The starting design is a nanobody that sits against the ParE toxin of the Olivibacter parDE type II toxin-antitoxin system, using both its CDR loops and its framework. Every structure and binding outcome described here is a computational prediction, not a measurement.

Target sequence: MRSIKLLERAEKELYASAEWYEEQQKGLSGKFVKRISATLNSVKNSPLLFPIRTGDDIRFAPVKVFPFVIIYWFDQPNDTVYVISIFHTSMAPNYPNKG

Starting nanobody: EVQLVESGGGVVQPGGSLRLSCVASRITLSSRSMAWYRQTPGNQRDWLATILQNGWYYYADSVKGRFTVSRDNAKNTVYLQMNSLRPEDTALYYCRDLRNGYWGQGTLVTVSS

Structure prediction before any mutation:
């Protein structure tokens, strides 16, 4: 059974962004999270749908309506999607390493 | 033929450290994303860490802060530095080439008092 796991950075980014949207407009965080969830479901169902963008593994799934991408990789031996980052598209893509 | 050879495994006490090496033949690691996995008996191989061609890296949450992945392109080698080892880290450790999916033979790490 395929699983999807958000790494710690992605979880923190999701919560921080949802909180920011709710501060801008009541109910907006719910709309944001709904779009994130829809994209996560698409990635879970078809993890190879989006092309590799860097390395041999890292893929970007764009989020509709909101200016975000889901940065992930698919661990094929374990049938697991790992979400590395949920990142705002107006910034340069940055992986979660500090190296 | 392509070979990945892990080394550096051994027996250590809890809290100890080991550095694993993965040396490649017939492929150039500088052009590959490389990953470390481990396997305990009766279980599938679990992903631990990945290092990209440009030196960027990411870790499974279970080892973040204790393990460090690195590469030395001049030696065609990838490393896994393991600190603060626990008995639960006892496993056969593998490196993997993510371009083509090649595996090494594994190196055994045993953490016991």
């Amino acid at each position: 059974m395929r699983s999807i796991k958000l790494l710690e950075r992605a979880e923190k980014e999701l919560y921080a962004s949802a909180e920011w949207y709710e501060e801008q407009q009541k109910g907006l965080s719910g709309k944001f999270v709904k779009r994130i969830s829809a994209t996560l479901n698409s990635v879970k169902n078809s993890p190879l749908l989006f092309p590799i963008r860097t390395g041999d593994d890292i893929r970007f799934a764009p989020v509709k309506v909101f200016p975000f991408v889901i940065i992930y990789w698919f661990d094929q031996p374990n049938d697991t999607v790992y979400v590395i980052s949920i990142f705002h598209t107006s910034m340069a893509p940055n992986y979660p390493n500090k190296g | 033929e392509v070979q990945l050879v892990e080394s550096g495994g051994g027996v250590v006490q809890p809290g100890g450290s080991l550095r694993l090496s993965c040396v490649a033949s017939r492929i150039t690691l500088s052009s590959r994303s490389m990953a470390w996995y481990r396997q305990t008996p009766g279980n599938q191989r679990d992903w631990l860490a990945t290092i990209l061609q440009n030196g960027w890296y990411y870790y499974a949450d279970s080892v973040k802060g204790r393990f460090t992945v690195s590469r030395d392109n001049a030696k065609n080698t990838v490393y896994l530095q393991m600190n603060s080892l626990r008995p639960e880290d006892t496993a056969l450790y593998y490196c993997r080439d993510l371009r083509n999916g090649y595996w090494g033979q594994g190196t055994l790490v045993t953490v016991s008092s």

Residues are numbered sequentially along each chain, not by an antibody scheme. The binder's Ser33, Leu52, Gln53, Leu98 and Arg99 meet the target from Thr54 to Asp57, while its Trp56 and Tyr57 lie along the target's C-terminal tail. Binder Trp47 and Tyr58 cover a hydrophobic surface around target Trp73, and binder Tyr37, Gln44, Arg45, Arg96 and Trp103 reach target Asp75, Pro77 and Asn78. This design is the first lead.

## Variant 1: S33N and L52G

In CDR1, Ser33 hydrogen-bonds to target Asp56 and Asp57; in CDR2, Leu52 rests on target Thr54 and Gly55. Predicted affinity after S33N and L52G stands far below that of the current lead. No reliable binding pose emerges. Asparagine may fit the serine's site poorly, and glycine offers no side chain for packing, but their effects cannot be separated.

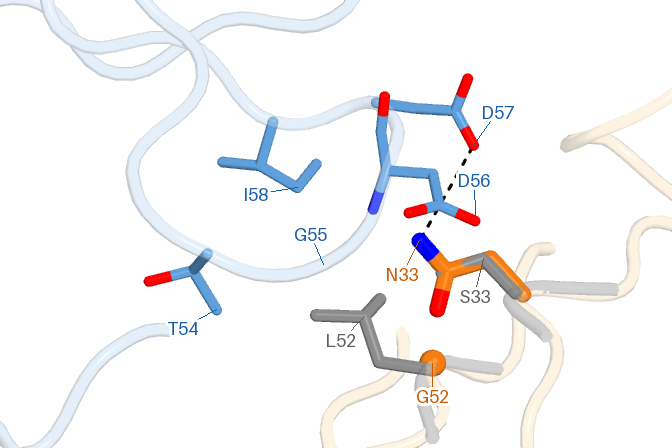
S33N and L52G near target Thr54 to Ile58, with old side chains gray, new ones orange and target residues blue. These views use one predicted model apiece and draw its polar contacts as dashes; some don't hold up in repeat predictions, and the text doesn't count them.

## Variant 2: S31D and L52F

Binder Ser31 only grazes target Asp56, while Leu52 lies against target Thr54 and Gly55. With S31D and L52F in place, the binder is predicted to bind more tightly. Phe52 reaches target Asp57, Ile58 and Trp73, and binder Thr50 also meets Trp73, although binder Ser33 trades its bonds to target Asp56 for one to the Gly55 backbone. Asp31 stays peripheral, so the added hydrophobic packing is a plausible, unproven cause. Both replacements are carried forward.

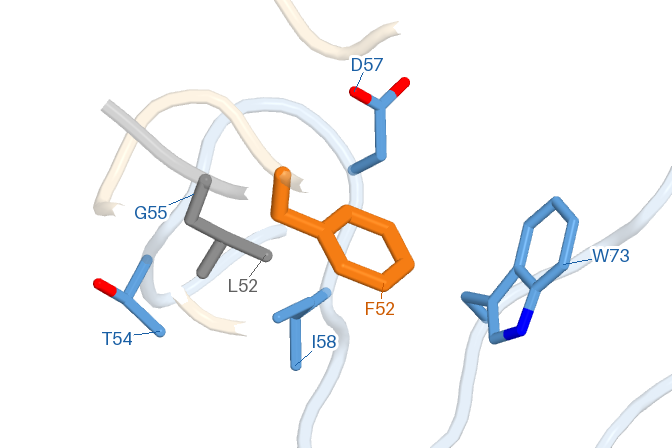
L52F among target Thr54, Gly55, Asp57, Ile58 and Trp73.

## Variant 3: F52M and N54Q

Binder Phe52 contacts target Asp57, Ile58 and Trp73, and binder Asn54 hydrogen-bonds to target Thr54. For the F52M and N54Q variant, predicted affinity falls relative to the current lead. Met52 touches target Thr54 and Ile58 but misses Trp73, and Gln54 finds no lasting partner. The longer amide may be poorly placed to keep the hydrogen bond.

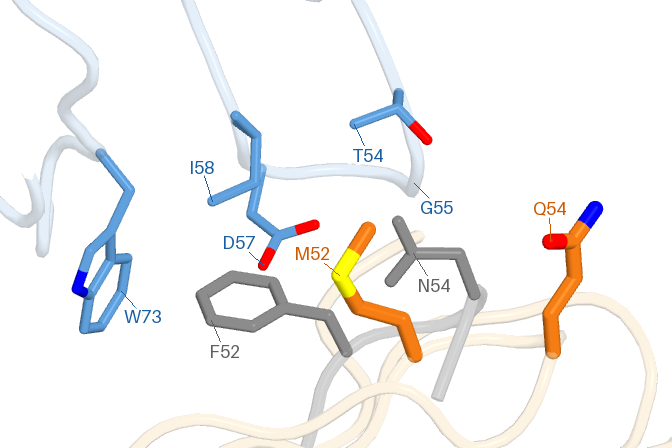
F52M and N54Q near target Thr54, Ile58 and Trp73.

## Variant 4: R32K and Y57W

Binder Arg32 lies at the edge of target Asp56. Binder Tyr57 pairs its backbone with those of target Asn97 and Gly99 and leans on Lys98. Computed affinity after R32K and Y57W stands far below that of the current lead. Trp57 keeps the same contacts, Lys32 has no steady ones, and binder Thr50 leaves target Trp73. These small differences do not explain so large a drop.

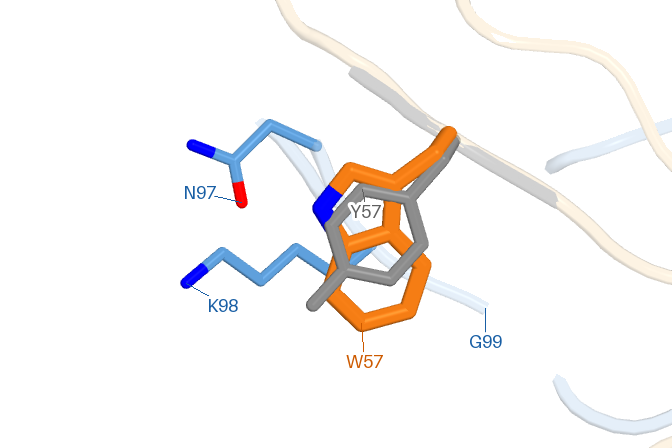
Y57W beside target Asn97, Lys98 and Gly99.

## Variant 5: F52L and Y57A

These replacements remove the binder's Phe52 ring from target Ile58 and Trp73, and its Tyr57 ring from beside target Lys98. Once they are made, the binder is expected to bind far more loosely. Leu52 still touches target Ile58, but Ala57 loses the backbone bonds to the tail, and binder Ser33 loses its bond to target Asp57. A larger side chain at position 57 may help hold the backbone in register.

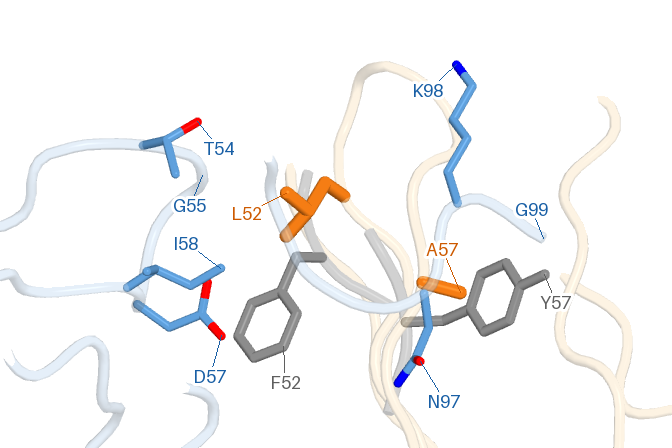
F52L and Y57A with target Ile58 and Asn97 to Gly99.

## Variant 6: F52L and Y59R

Binder Phe52, on target Asp57, Ile58 and Trp73, is replaced together with Tyr59, which only skims target Leu7 and Gly99. For this variant, modelled affinity stays about level with the current lead, which is retained. Leu52 returns to target Thr54 and Gly55, binder Ser33 regains its bonds to target Asp56, and Arg59 remains marginal. Phenylalanine thus seems dispensable, which points to Y57A as the main liability in the previous variant.

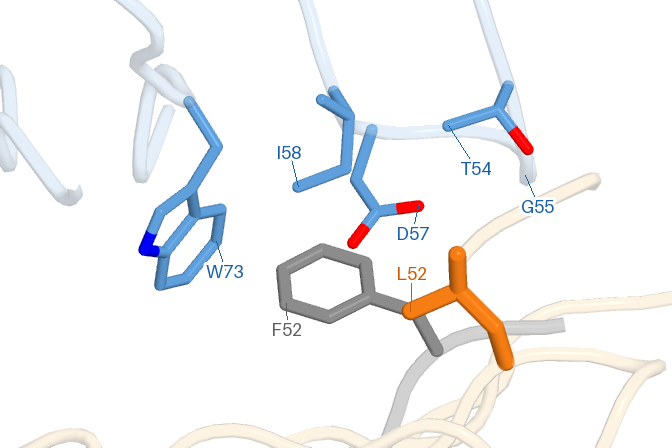
F52L among target Thr54, Gly55, Asp57, Ile58 and Trp73.

## Variant 7: D31T and Y58F

Binder Asp31 scarcely meets target Asp56. In the current lead, Tyr58 lies against target Ile84 and the tail, hydrogen-bonding to the Pro96 backbone. Predicted affinity after D31T and Y58F stands below that of the lead. Phe58 preserves the packing but lacks the bond, while Thr31 stays peripheral, so the missing hydroxyl is the likelier cause.

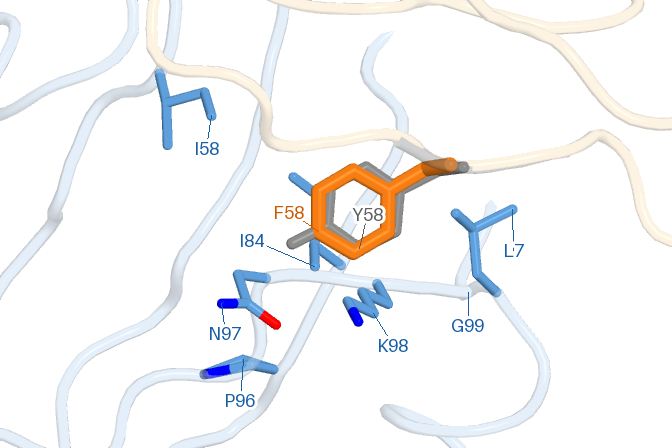
Y58F near target Ile84 and Pro96 to Gly99.

## Variant 8: F52Y and Y59I

Binder Phe52 sits against target Asp57, Ile58 and Trp73, and binder Tyr59 brushes target Leu7 and Gly99. With F52Y and Y59I, the binder is predicted to hold the target far more loosely. It cannot be placed with confidence. A hydroxyl may be costly to bury on that surface, or the branched isoleucine may disturb CDR2.

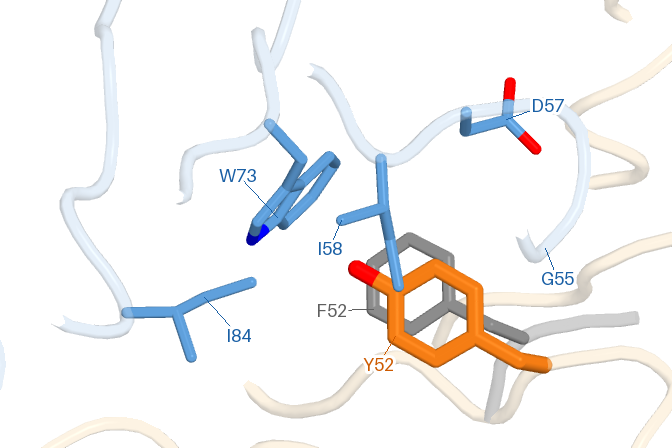
F52Y laid onto the earlier design's pose, near target Asp57, Ile58 and Trp73.

## Variant 9: F52N and Y59F

The replacements again affect binder Phe52, on the target's Trp73 surface, and binder Tyr59, at the fringe of target Leu7 and Gly99. For the F52N and Y59F variant, predicted affinity rises relative to the current lead. Asn52 rests on target Gly55, Phe59 settles on target Gly99, and binder Ser33 recovers its bonds and packing with target Asp56. Leucine also restored those bonds without a net gain, so the closer tail contact may contribute. Both replacements join Asp31 in the new lead.

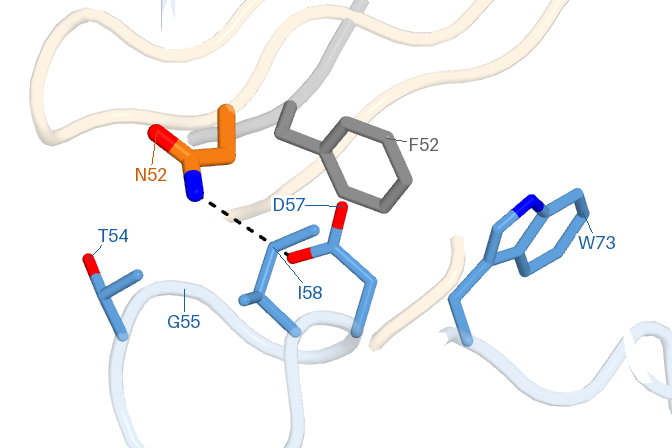
F52N among target Thr54, Gly55, Asp57, Ile58 and Trp73.

## Variant 10: R32N and Y58H

Binder Arg32 grazes target Asp56, while binder Tyr58 now hydrogen-bonds to target Asp57 and covers Ile58, Trp73 and Ile84. Computed affinity after R32N and Y58H stands far below that of the current lead. No dependable pose results. The smaller, more polar histidine probably covers this patch poorly, though Arg32 may also support its own loop.

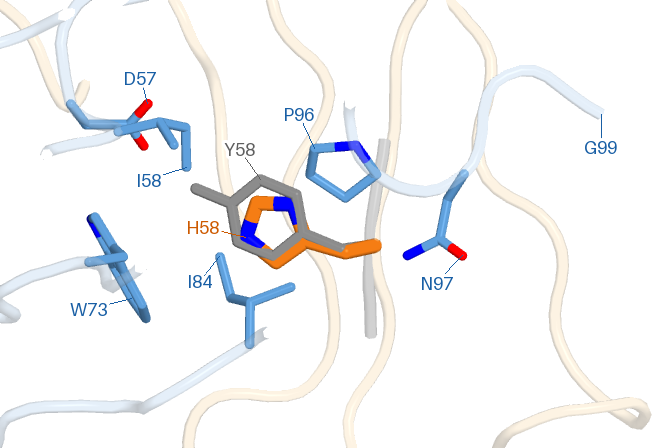
Y58H near target Asp57, Ile58, Trp73 and Ile84.

## Variant 11: N54Q and W56V

Binder Asn54 hydrogen-bonds to target Thr54, and binder Trp56 spans target Thr54, Ile58, Ile71 and Tyr95 to Asn97. Once N54Q and W56V are introduced, the binder is expected to bind far more loosely. Gln54 loses the bond, Val56 reaches only target Tyr95 and Pro96, and target Gly99 loses its bond to binder Tyr57 and its packing with Phe59. Valine appears too small to bridge the target's body and tail.

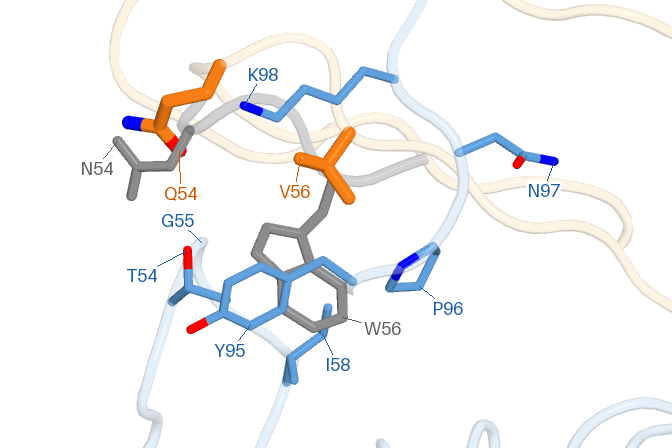
W56V and N54Q near target Thr54, Ile58 and Tyr95 to Lys98.

## Variant 12: W56S and R99I

Binder Trp56 links target Ile58 and Ile71 with the tail, and Arg99 in CDR3 forms a salt bridge with target Asp56. For the W56S and R99I variant, modelled affinity falls far below the current lead's. The complex has no reliable pose. Losing either the broad aromatic surface or the complementary charge could account for this.

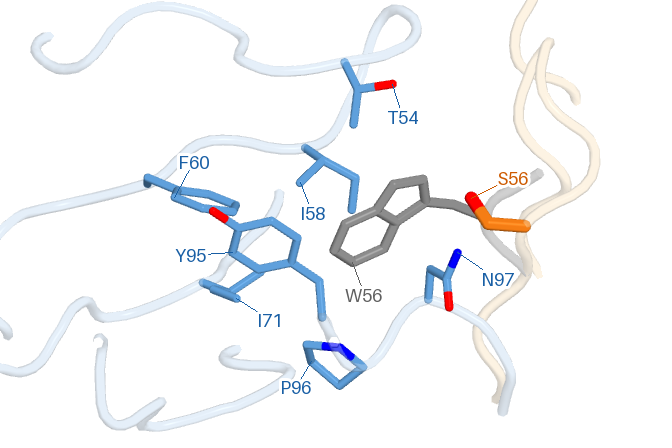
W56S laid onto the earlier design's pose, near target Ile58, Ile71 and Tyr95.

## Variant 13: W56I and F59L

Binder Trp56 contacts the target's body and tail, while binder Phe59 rests on the target's terminal Gly99. Predicted affinity after W56I and F59L stands far below that of the current lead. The binder's placement is uncertain. Both new residues are hydrophobic, which suggests that size or flat aromatic shape matters at one or both sites.

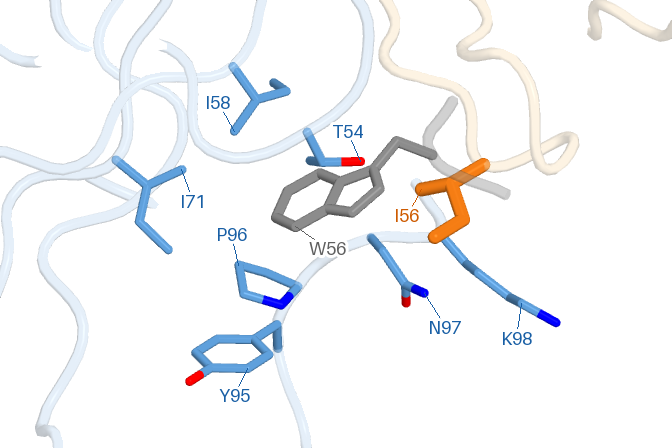
W56I laid onto the earlier design's pose, near target Ile58, Ile71 and Tyr95 to Lys98.

## Variant 14: S33L and G55N

Binder Ser33 hydrogen-bonds to target Asp56 and Asp57, whereas binder Gly55 hardly reaches target Asn97 and Lys98. With S33L and G55N in place, binding is predicted to be far looser. No trustworthy pose is found. Leucine would put a bulky nonpolar group beside the carboxylates, and losing glycine may strain the CDR2 turn.

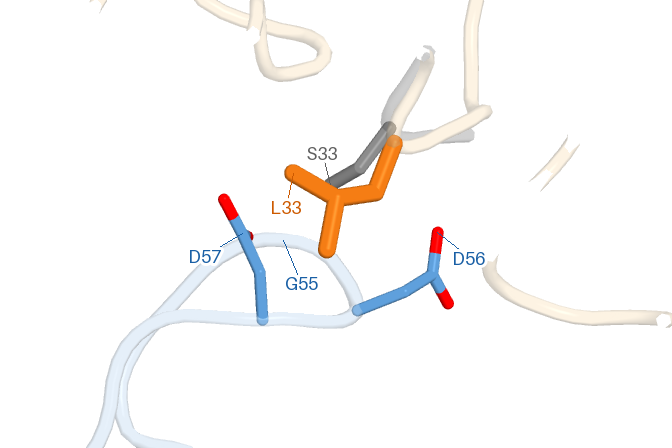
S33L laid onto the earlier design's pose, beside target Gly55, Asp56 and Asp57.

## Variant 15: Y57F and L98D

Binder Tyr57 pairs with the tail's backbone and lies on target Lys98 and Gly99; binder Leu98 lightly touches target Asp56, Asp57 and Trp73. For this variant, computed affinity falls steeply relative to the current lead. No clear pose remains. Repulsion between the new Asp98 and the target's aspartates is plausible, although the lost tyrosine hydroxyl may also matter.

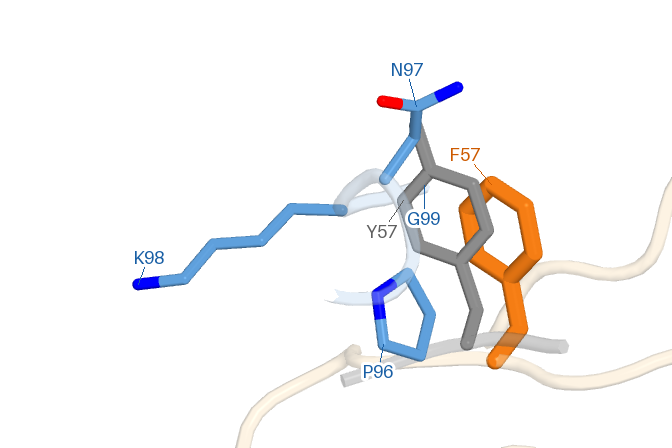
Y57F beside target Pro96 to Gly99.

## Variant 16: N54S and Y58N

Binder Asn54 bonds to target Thr54, and binder Tyr58 bonds to target Asp57 while covering Ile58, Trp73 and Ile84. Predicted affinity after N54S and Y58N stands far below that of the current lead. The binder finds no convincing position. The shorter side chains may fall short of their partners, and asparagine offers little hydrophobic surface.

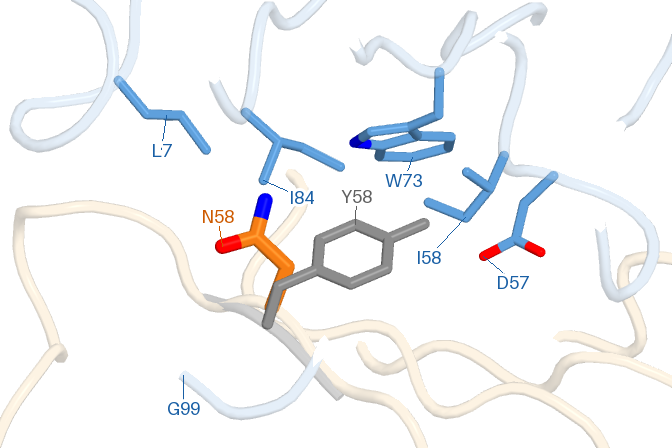
Y58N laid onto the earlier design's pose, near target Asp57, Ile58, Trp73 and Ile84.

## Variant 17: R32K and Y58S

Binder Arg32 makes only glancing contact with target Asp56, while binder Tyr58 engages target Asp57 and the adjoining hydrophobic patch. Once R32K and Y58S are made, the binder is expected to bind far more loosely. Its pose is unresolved. Serine probably leaves the patch uncovered, but R32K also appears in the large drop of variant 4 and may share responsibility.

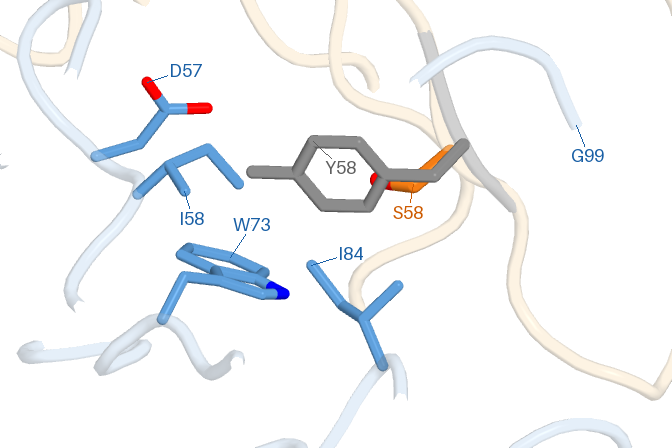
Y58S laid onto the earlier design's pose, near target Asp57, Ile58, Trp73 and Ile84.

## Variant 18: Y57N and F59W

Binder Tyr57 makes backbone bonds to target Asn97 and Gly99 and packs against Lys98 and Gly99; binder Phe59 also meets Gly99. For the Y57N and F59W variant, predicted affinity falls relative to the current lead. Asn57 keeps the backbone bonds but loses the packing, while Trp59 touches target Lys98 and Gly99. The larger ring apparently does not make up for the missing tyrosine.

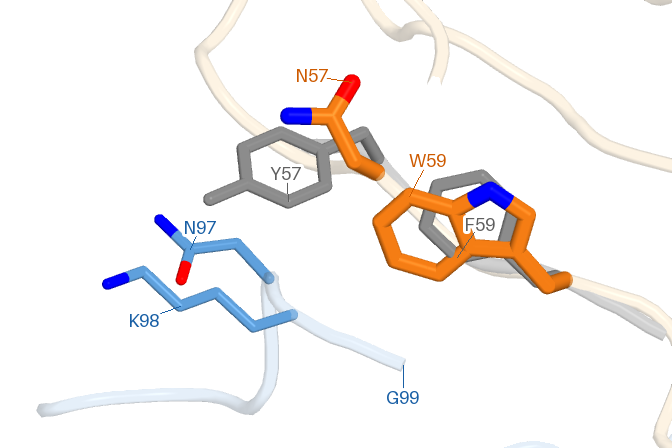
Y57N and F59W beside target Asn97, Lys98 and Gly99.

## The resulting design

The best design is variant 9, which differs from the start by S31D, L52N and Y59F. Its predicted binding is far better than the starting design's, and its interface is modelled with confidence.

Final sequence: EVQLVESGGGVVQPGGSLRLSCVASRITLSDRSMAWYRQTPGNQRDWLATINQNGWYYFADSVKGRFTVSRDNAKNTVYLQMNSLRPEDTALYYCRDLRNGYWGQGTLVTVSS

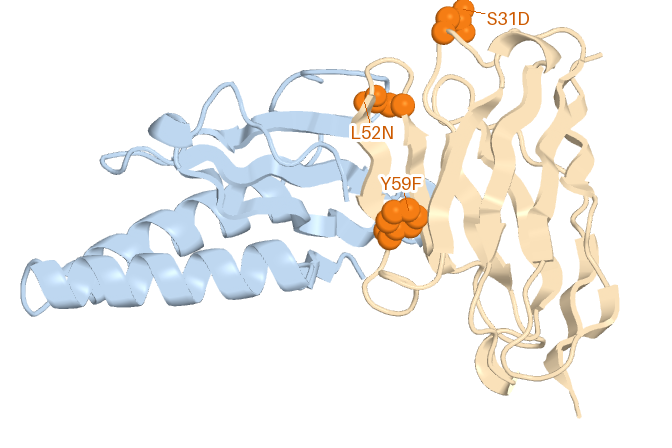
The whole final complex, with the target pale blue, the binder pale orange and side chains that differ from the start as orange spheres.

## What the target asks of a binder

Because replacements come in pairs, preferences at single positions are inferences. The predictions favor an aromatic run in CDR2: tryptophan at 56 to bridge the target's body and tail, tyrosine at 57 to lie along that tail, and tyrosine at 58 to combine hydrophobic packing with a hydrogen bond. Against target Thr54 to Asp57, they favor the binder's small, polar Ser33 and Asn54 and its positively charged Arg99. Framework Tyr37 and Trp47 keep their contacts from start to finish, though alternatives are untested.

Binder positions 52 and 59 allow more variety, with asparagine and phenylalanine the best pair tried, while Asp31 has no clear contact role. The predictions disfavor shrinking the aromatic residues at 56 to 58, enlarging Ser33 or Asn54, and placing a negative charge at binder position 98 near the target's aspartates. They also counsel keeping the binder's Arg32 and Gly55, since every variant that replaces either fares far worse despite their slight contact with the target.